# Design review: a minibinder against an Arthrobacter DUF4440 domain-containing protein

Target sequence: MPNPSSAELAAIIKTAVEDRNGTVLDNPSAPRLEDGQTTAACRAKRARDLPVVVRSKAGFRSKGFWYTDFSTKITVESVEVTGPTASVHFKELTEEHQASAANGPSKVPSGYSVSETATFRASADGWQLDSIAPSAPGGLLPMSIVKG

Starting binder, 86 residues: MEIEAEDGSGRARILGARRDAEGNYHYRVEFEGEEPIHLVVDPDGKRAWIDYNAPPMDEDEVEEIEIDEDRLKRILALAYRMLARR

Predicted starting complex, target first:
């Protein structure tokens, strides 16, 4: 199995982050990563995270607010490949669009930046995303990032 | 300076107005009972984001705030919503 290119890993990461943020939308989007692109552990974590995100969204909506769109840029900072595993440190910059019942779409778009680490495992079908987590999480995180 | 969010979400103490090389404004925002955040606003005041990796600004690095209070109230309302903590 040849080593993956940084671009291949970054594309998987960007799609995964977009899928994660898609769960936060008022009208959630269907995930675009295929099962073959993720490990079972990765999919299990996403399944555990989803009800937490749904509760957070419901709380946000009950106050009259919701997210309508996200736009994400990924900057890869390092890639380390060790046998059948790879580790990618990256910075995520995500622009968020909110709306409210009282005022419609917000005039000031919001966003966040966060440094994260993605891990990958080699398989017969290529490299699979195993996890994404903040590299040095503080106490506060975006709604889509569930600790644990 | 203490300021109330435009939508009444709550009050925060806003400190600092460091500018970076791109001209973005950097604020330390302190919420009652919460960890402070590092808020960044572009030079035109049109976009804002939370930098989850930057340490809070040192209080003794505070400079005169250049952005008007009404704009800060709008930014604060967005910060409260972004945190999803209430």
């Amino acid at each position: 199995m040849p080593n993956p290119s940084s671009a291949e890993l970054a594309a998987i990461i960007k799609t995964a982050v977009e899928d994660r943020n898609g769960t936060v939308l008022d009208n959630p989007s269907a995930p675009r990563l295929e099962d073959g692109q993720t490990t079972a552990a990765c999919r299990a974590k996403r399944a555990r995270d989803l009800p937490v995100v749904v509760r957070s969204k419901a709380g946000f909506r009950s106050k009259g607010f919701w997210y309508t769109d996200f736009s994400t840029k990924i900057t890869v900072e390092s890639v380390e490949v060790t046998g059948p595993t790879a580790s990618v440190h990256f910075k995520e910059l995500t622009e968020e669009h909110q709306a409210s019942a009282a005022n419609g779409p917000s005039k000031v778009p919001s966003g966040y930046s966060v440094s994260e680490t993605a891990t990958f495992r080699a398989s017969a079908d290529g490299w699979q995303l195993d996890s994404i987590a903040p590299s040095a999480p503080g106490g506060l995180l975006p709604m889509s990032i569930v600790k644990g | 300076m203490e300021i109330e969010a435009e939508d009444g979400s709550g009050r925060a103490r806003i400190l600092g107005a460091r500018r970076d090389a791109e001209g973005n404004y950097h604020y330390r925002v302190e919420f009652e009972g919460e960890e402070p955040i590092h808020l960044v606003v572009d030079p035109d005041g049109k976009r804002a984001w939370i930098d989850y990796n930057a340490p809070p600004m040192d209080e003794d690095e505070v400079e005169e705030i250049e952005i008007d209070e009404d704009r800060l109230k709008r930014i604060l309302a967005l910060a409260y919503r972004m945190l999803a903590r209430r």

The site centres on the target strand S110–S115 and the preceding loop residues V108 and P109. Nearby on the target lie F60, F65, Q98 and the hydrophobic L140–P142 loop. At the start, the binder's fifth strand pairs with the target strand through the backbones of A48 and I50, with R47 and Y52 in the flanking loops and L78 and R81 reaching in from its helix.

All structures and outcomes here are computational estimates, and none has been measured. Each step makes substitutions in the binder and is compared with the baseline, the best design so far.

Step 1. With G45I, K46W and Y52K, the modelled interface deteriorates. Of these loop residues, only Y52 is well engaged in the baseline, lying against target Y112, V114 and L140–P142. Replacing its ring with a charge in that nonpolar patch is a plausible cause, but the variant has no reliable pose and the three effects cannot be separated.

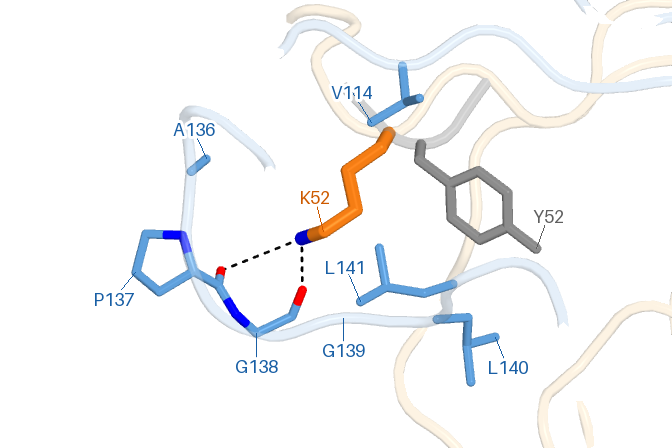
Y52K near target V114, L140 and L141, with the old side chain gray, the new one orange and target residues blue. In every panel, a dashed line is a polar contact in that particular model; the discussion ignores those that don't recur across predictions.

Step 2. E34F, E35Y and R81P together underperform in silico. The two loop glutamates only graze target L140, whereas R81 rests on target F60 and F65 and hydrogen-bonds to Q98. Proline lacks that reach and may distort the binder helix, though the variant cannot be placed with confidence.

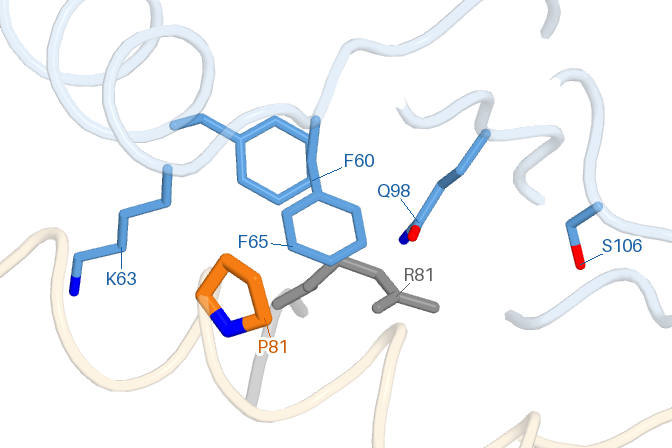
R81P with target F60, F65 and Q98.

Step 3. Y52P alone scores below the baseline. Proline removes the aromatic ring and the backbone NH at a position that pairs with target S113. No dependable pose emerges, so lost packing and disturbed pairing are both inferences.

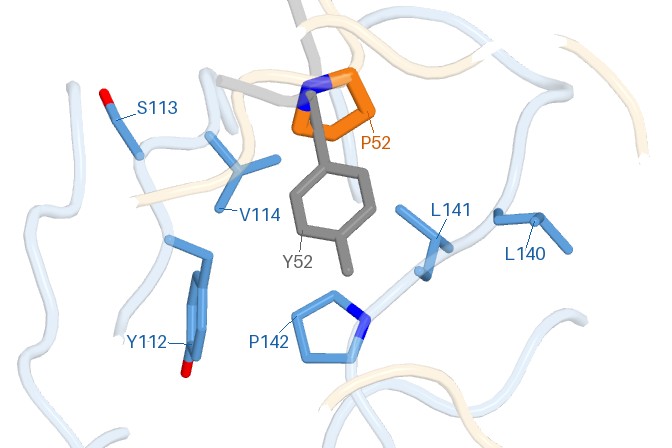
Y52P beside target Y112–V114 and L140–P142.

Step 4. A48D is expected to hurt. The alanine sits in the pairing strand, making backbone hydrogen bonds to target P109 and G111. The variant's placement is uncertain, but a carboxylate probably fits poorly beside the target's nonpolar V108 and P109.

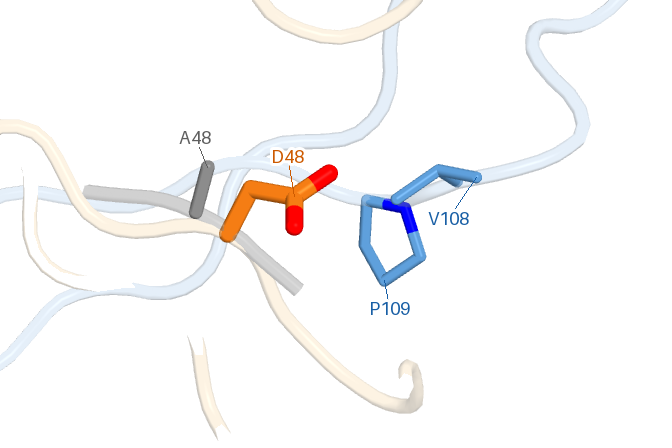
A48D next to target V108 and P109.

Step 5. A5L, L78F and M82Y score far above the baseline and are carried forward. In the helix, F78 trades leucine's contact with target V108 for F65, Q98 and S106. Where M82 only skimmed the surface, Y82 lies against target L141–M143 and hydrogen-bonds to their backbone, using both sides of tyrosine's chemistry. Binder R71 and I75 now cover target V108. Loop position 5 makes no lasting contact, so the helix substitutions seem the likelier contributors.

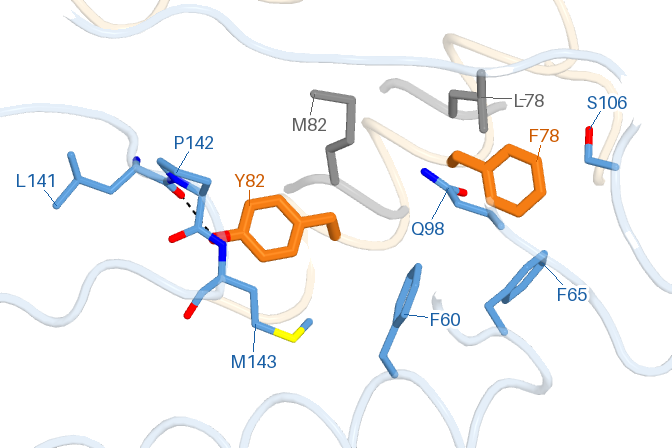
M82Y and L78F with target F65, Q98, S106 and L141–M143, the old binder overlaid on the new pose.

Step 6. The reversion F78L underperforms in silico. Leucine meets target S110 instead of F65, Q98 and S106, and the pose shifts. Binder R71 and I75 leave target V108, and Y82 loses its hydrogen bond to target L141. In this background, the larger ring appears to hold the helix in place.

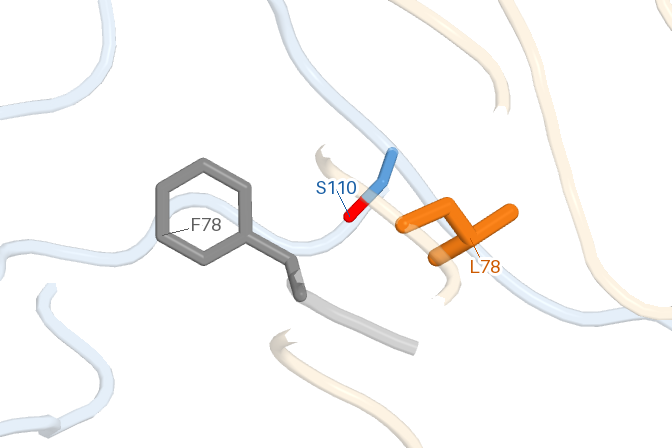
F78L near target S110, the old binder overlaid on the new pose.

Step 7. The modelled interface deteriorates with A48S. The backbone bond to target G111 survives, but the helix contacts rearrange: binder F78 and R81 gain hydrogen bonds to target Q98, while F78 leaves target F65 and replaces R71 and I75 on V108. As with aspartate, polarity may be unwelcome at position 48.

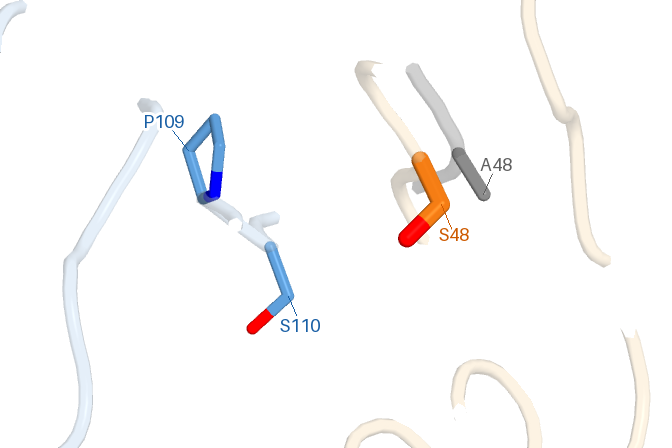
A48S beside target P109 and S110.

Step 8. Y52F, R85Y and R86L score below the baseline. F52 keeps the tyrosine's contacts. In the binder's tail, Y85 exchanges target G59 for K63 while staying on F60, and L86 adds target P142 to L140. Elsewhere, F78 leaves target F65 and Y82 loses its bond to target L141, so the cost cannot be pinned on the missing hydroxyl.

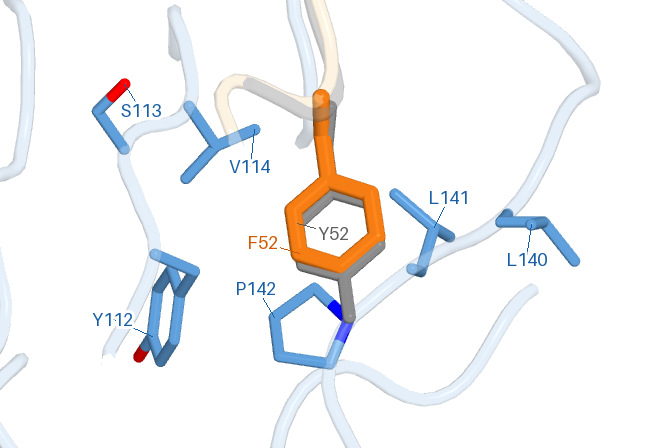
Y52F among target Y112, V114 and L140–P142.

Step 9. R85P is expected to hurt. This tail position moves from target G59 and F60 to S56, and binder R74, R71 and I75 all come off target V108. Proline's restricted backbone may reposition the helix just before it.

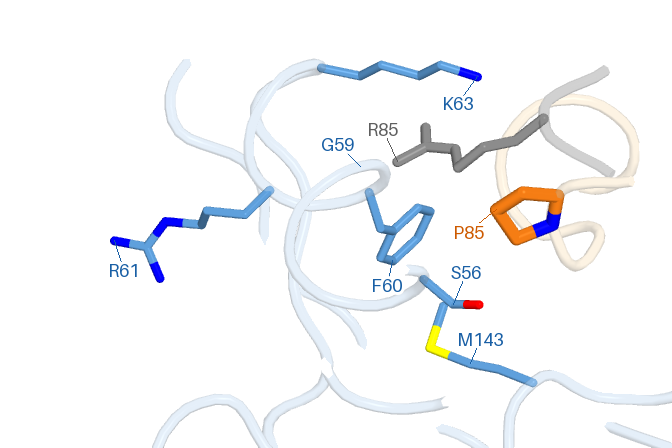
R85P with target S56, G59 and F60.

Step 10. A48F, F78L and Y82M outperform the baseline in silico and are adopted. F48 keeps the backbone bond to target G111 and adds packing against V108, P109 and S110. L78 returns to target V108, both L78 and R81 hydrogen-bond to target Q98, and position 82 moves from target L141–M143 to S110 and Y112. Only A5L and A48F now differ from the start, which suggests that the new ring usefully covers nonpolar surface, although it is never tested alone.

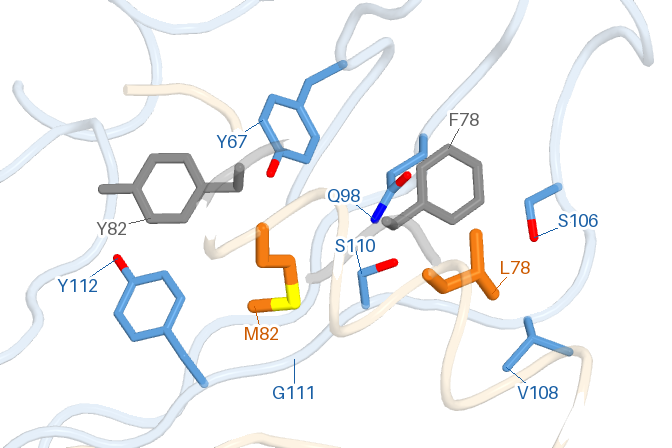
Y82M and F78L with target Q98, V108, S110 and Y112.

Step 11. With H38K, V41S and Y52A, the modelled interface deteriorates sharply. A52 retains the backbone bond to target S113 and touches V114, but gives up Y112 and L140–P142. Losing that hydrophobic cover is the likeliest cost. Strand positions 38 and 41 have no persistent target contact before or after, though they could affect the binder's fold.

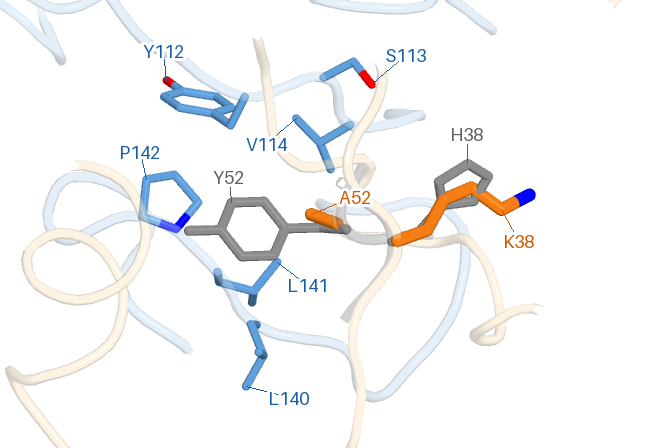
Y52A and H38K, shown with target Y112–V114 and L140–P142.

Step 12. R47K, R81I and R85E score far below the baseline. K47 touches target P109 but lacks arginine's salt bridge to E95. I81 stays on target F60 and F65, yet both it and L78 lose target Q98. E85 newly contacts target G59 and F60, which apparently cannot offset the missing polar links.

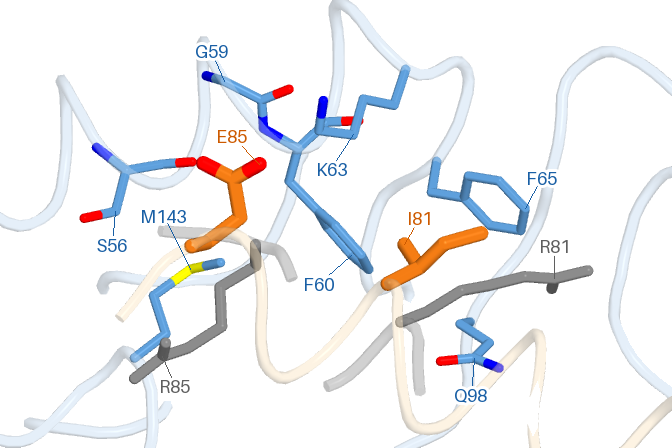
R85E and R81I near target G59, F60, F65 and Q98.

Step 13. The combination of L78N, R81A and A84Y is expected to hurt. N78 hydrogen-bonds to target S106 in place of leucine's contacts with Q98 and V108, and A81 keeps only target F65. Y84, just past the helix, gains target L140. Releasing target Q98 and F60 may outweigh these additions.

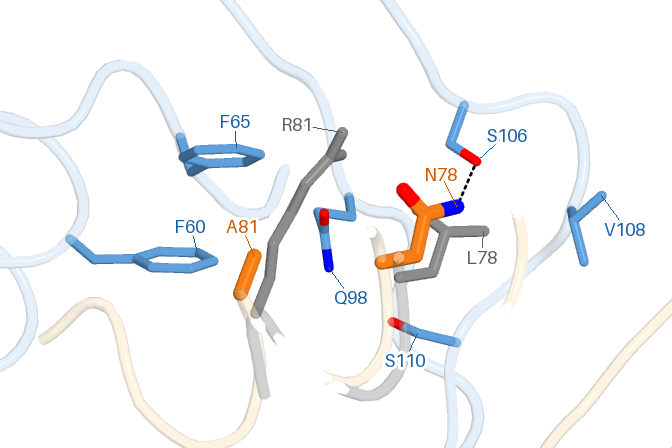
L78N and R81A with target F60, F65, Q98 and S106.

Step 14. K46L, I50L and R81M underperform by a wide margin in silico. Position 46 remains peripheral, and L50 preserves the backbone pairing with target G111 and S113. M81 holds target F65 but loses F60 and Q98, and binder W49 and M82 come away from target Y112. Methionine cannot supply arginine's hydrogen bond, and leucine may suit the strand less than isoleucine; either could contribute.

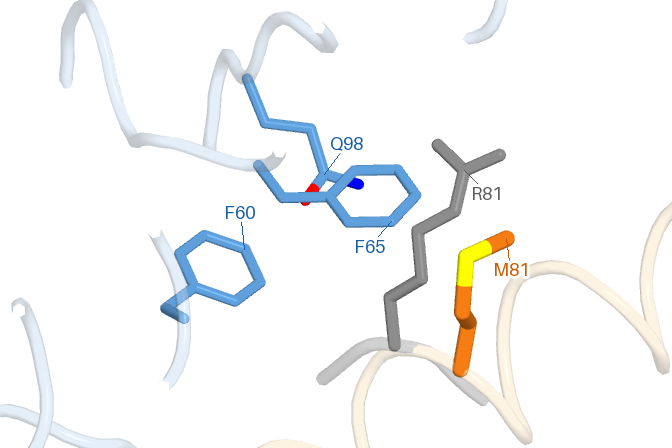
R81M beside target F60, F65 and Q98.

Step 15. With R86Y, the modelled interface improves, and this design becomes the baseline. The terminal arginine has no stable contact, whereas tyrosine settles against S56, G59, F60 and K63 on the target helix. Its flat ring probably suits the open surface that the glycine leaves there.

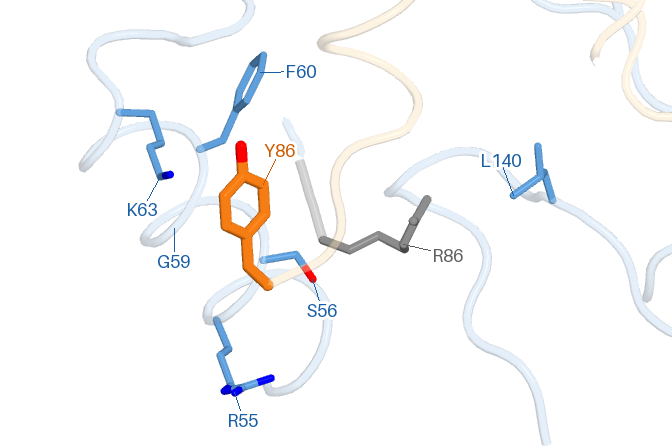
R86Y with target S56, G59, F60 and K63.

Step 16. R47S, Y52R and R74K are expected to hurt greatly. S47 touches target P109 and forfeits the salt bridge to E95. R52 hydrogen-bonds to the backbone of target G138 and L140 but no longer packs against Y112, L140 or P142. Helix position 74 stays clear of the target, while L78 loses target Q98. The new hydrogen bonds seem a poor exchange for the ring and the charge pair.

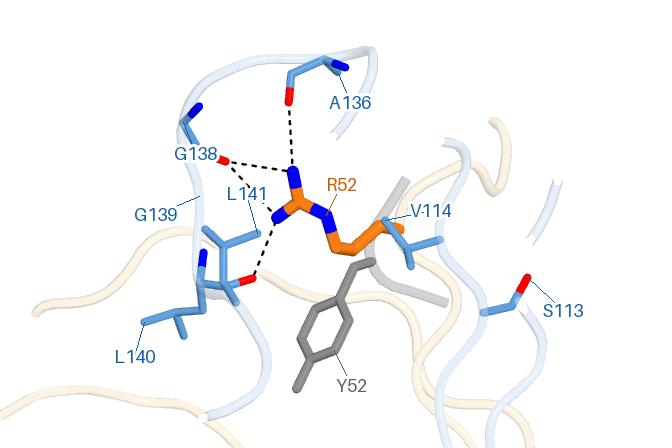
Y52R near target V114, G138, L140 and L141.

The best design comes from step 15. It carries A5L, A48F and R86Y, scores far above the start, and has a confidently predicted interface.

Final sequence: MEIELEDGSGRARILGARRDAEGNYHYRVEFEGEEPIHLVVDPDGKRFWIDYNAPPMDEDEVEEIEIDEDRLKRILALAYRMLARY

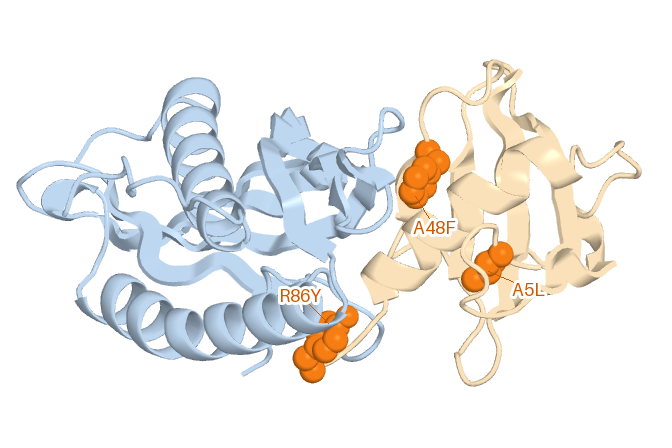
The final complex, with the target pale blue, the binder pale orange and side chains that differ from the start as orange spheres.

The predictions favor a binder strand paired with target G111 and S113 and lined with aromatic side chains: F48 over target V108 and S110, W49 on L93 and Y112, and Y52 against Y112, V114 and L140–P142. They also favor a tyrosine at binder position 86 against the target helix, the only gain traced to a single substitution. L5 has no evident interface role.

Around this core, the preferred designs keep R47 for its salt bridge to target E95, and R81, which both covers target F60 and F65 and hydrogen-bonds to Q98. Support for both arginines comes from combined substitutions. Binder positions 78 and 82 depend on context, with phenylalanine and tyrosine doing well alongside A48, and leucine and methionine alongside F48.

The predictions argue against aspartate or serine at binder position 48, non-aromatic residues at 52, and proline at 52, 85 and probably 81. Designs that gain hydrogen bonds at the edge of the site while giving up these central contacts score lower.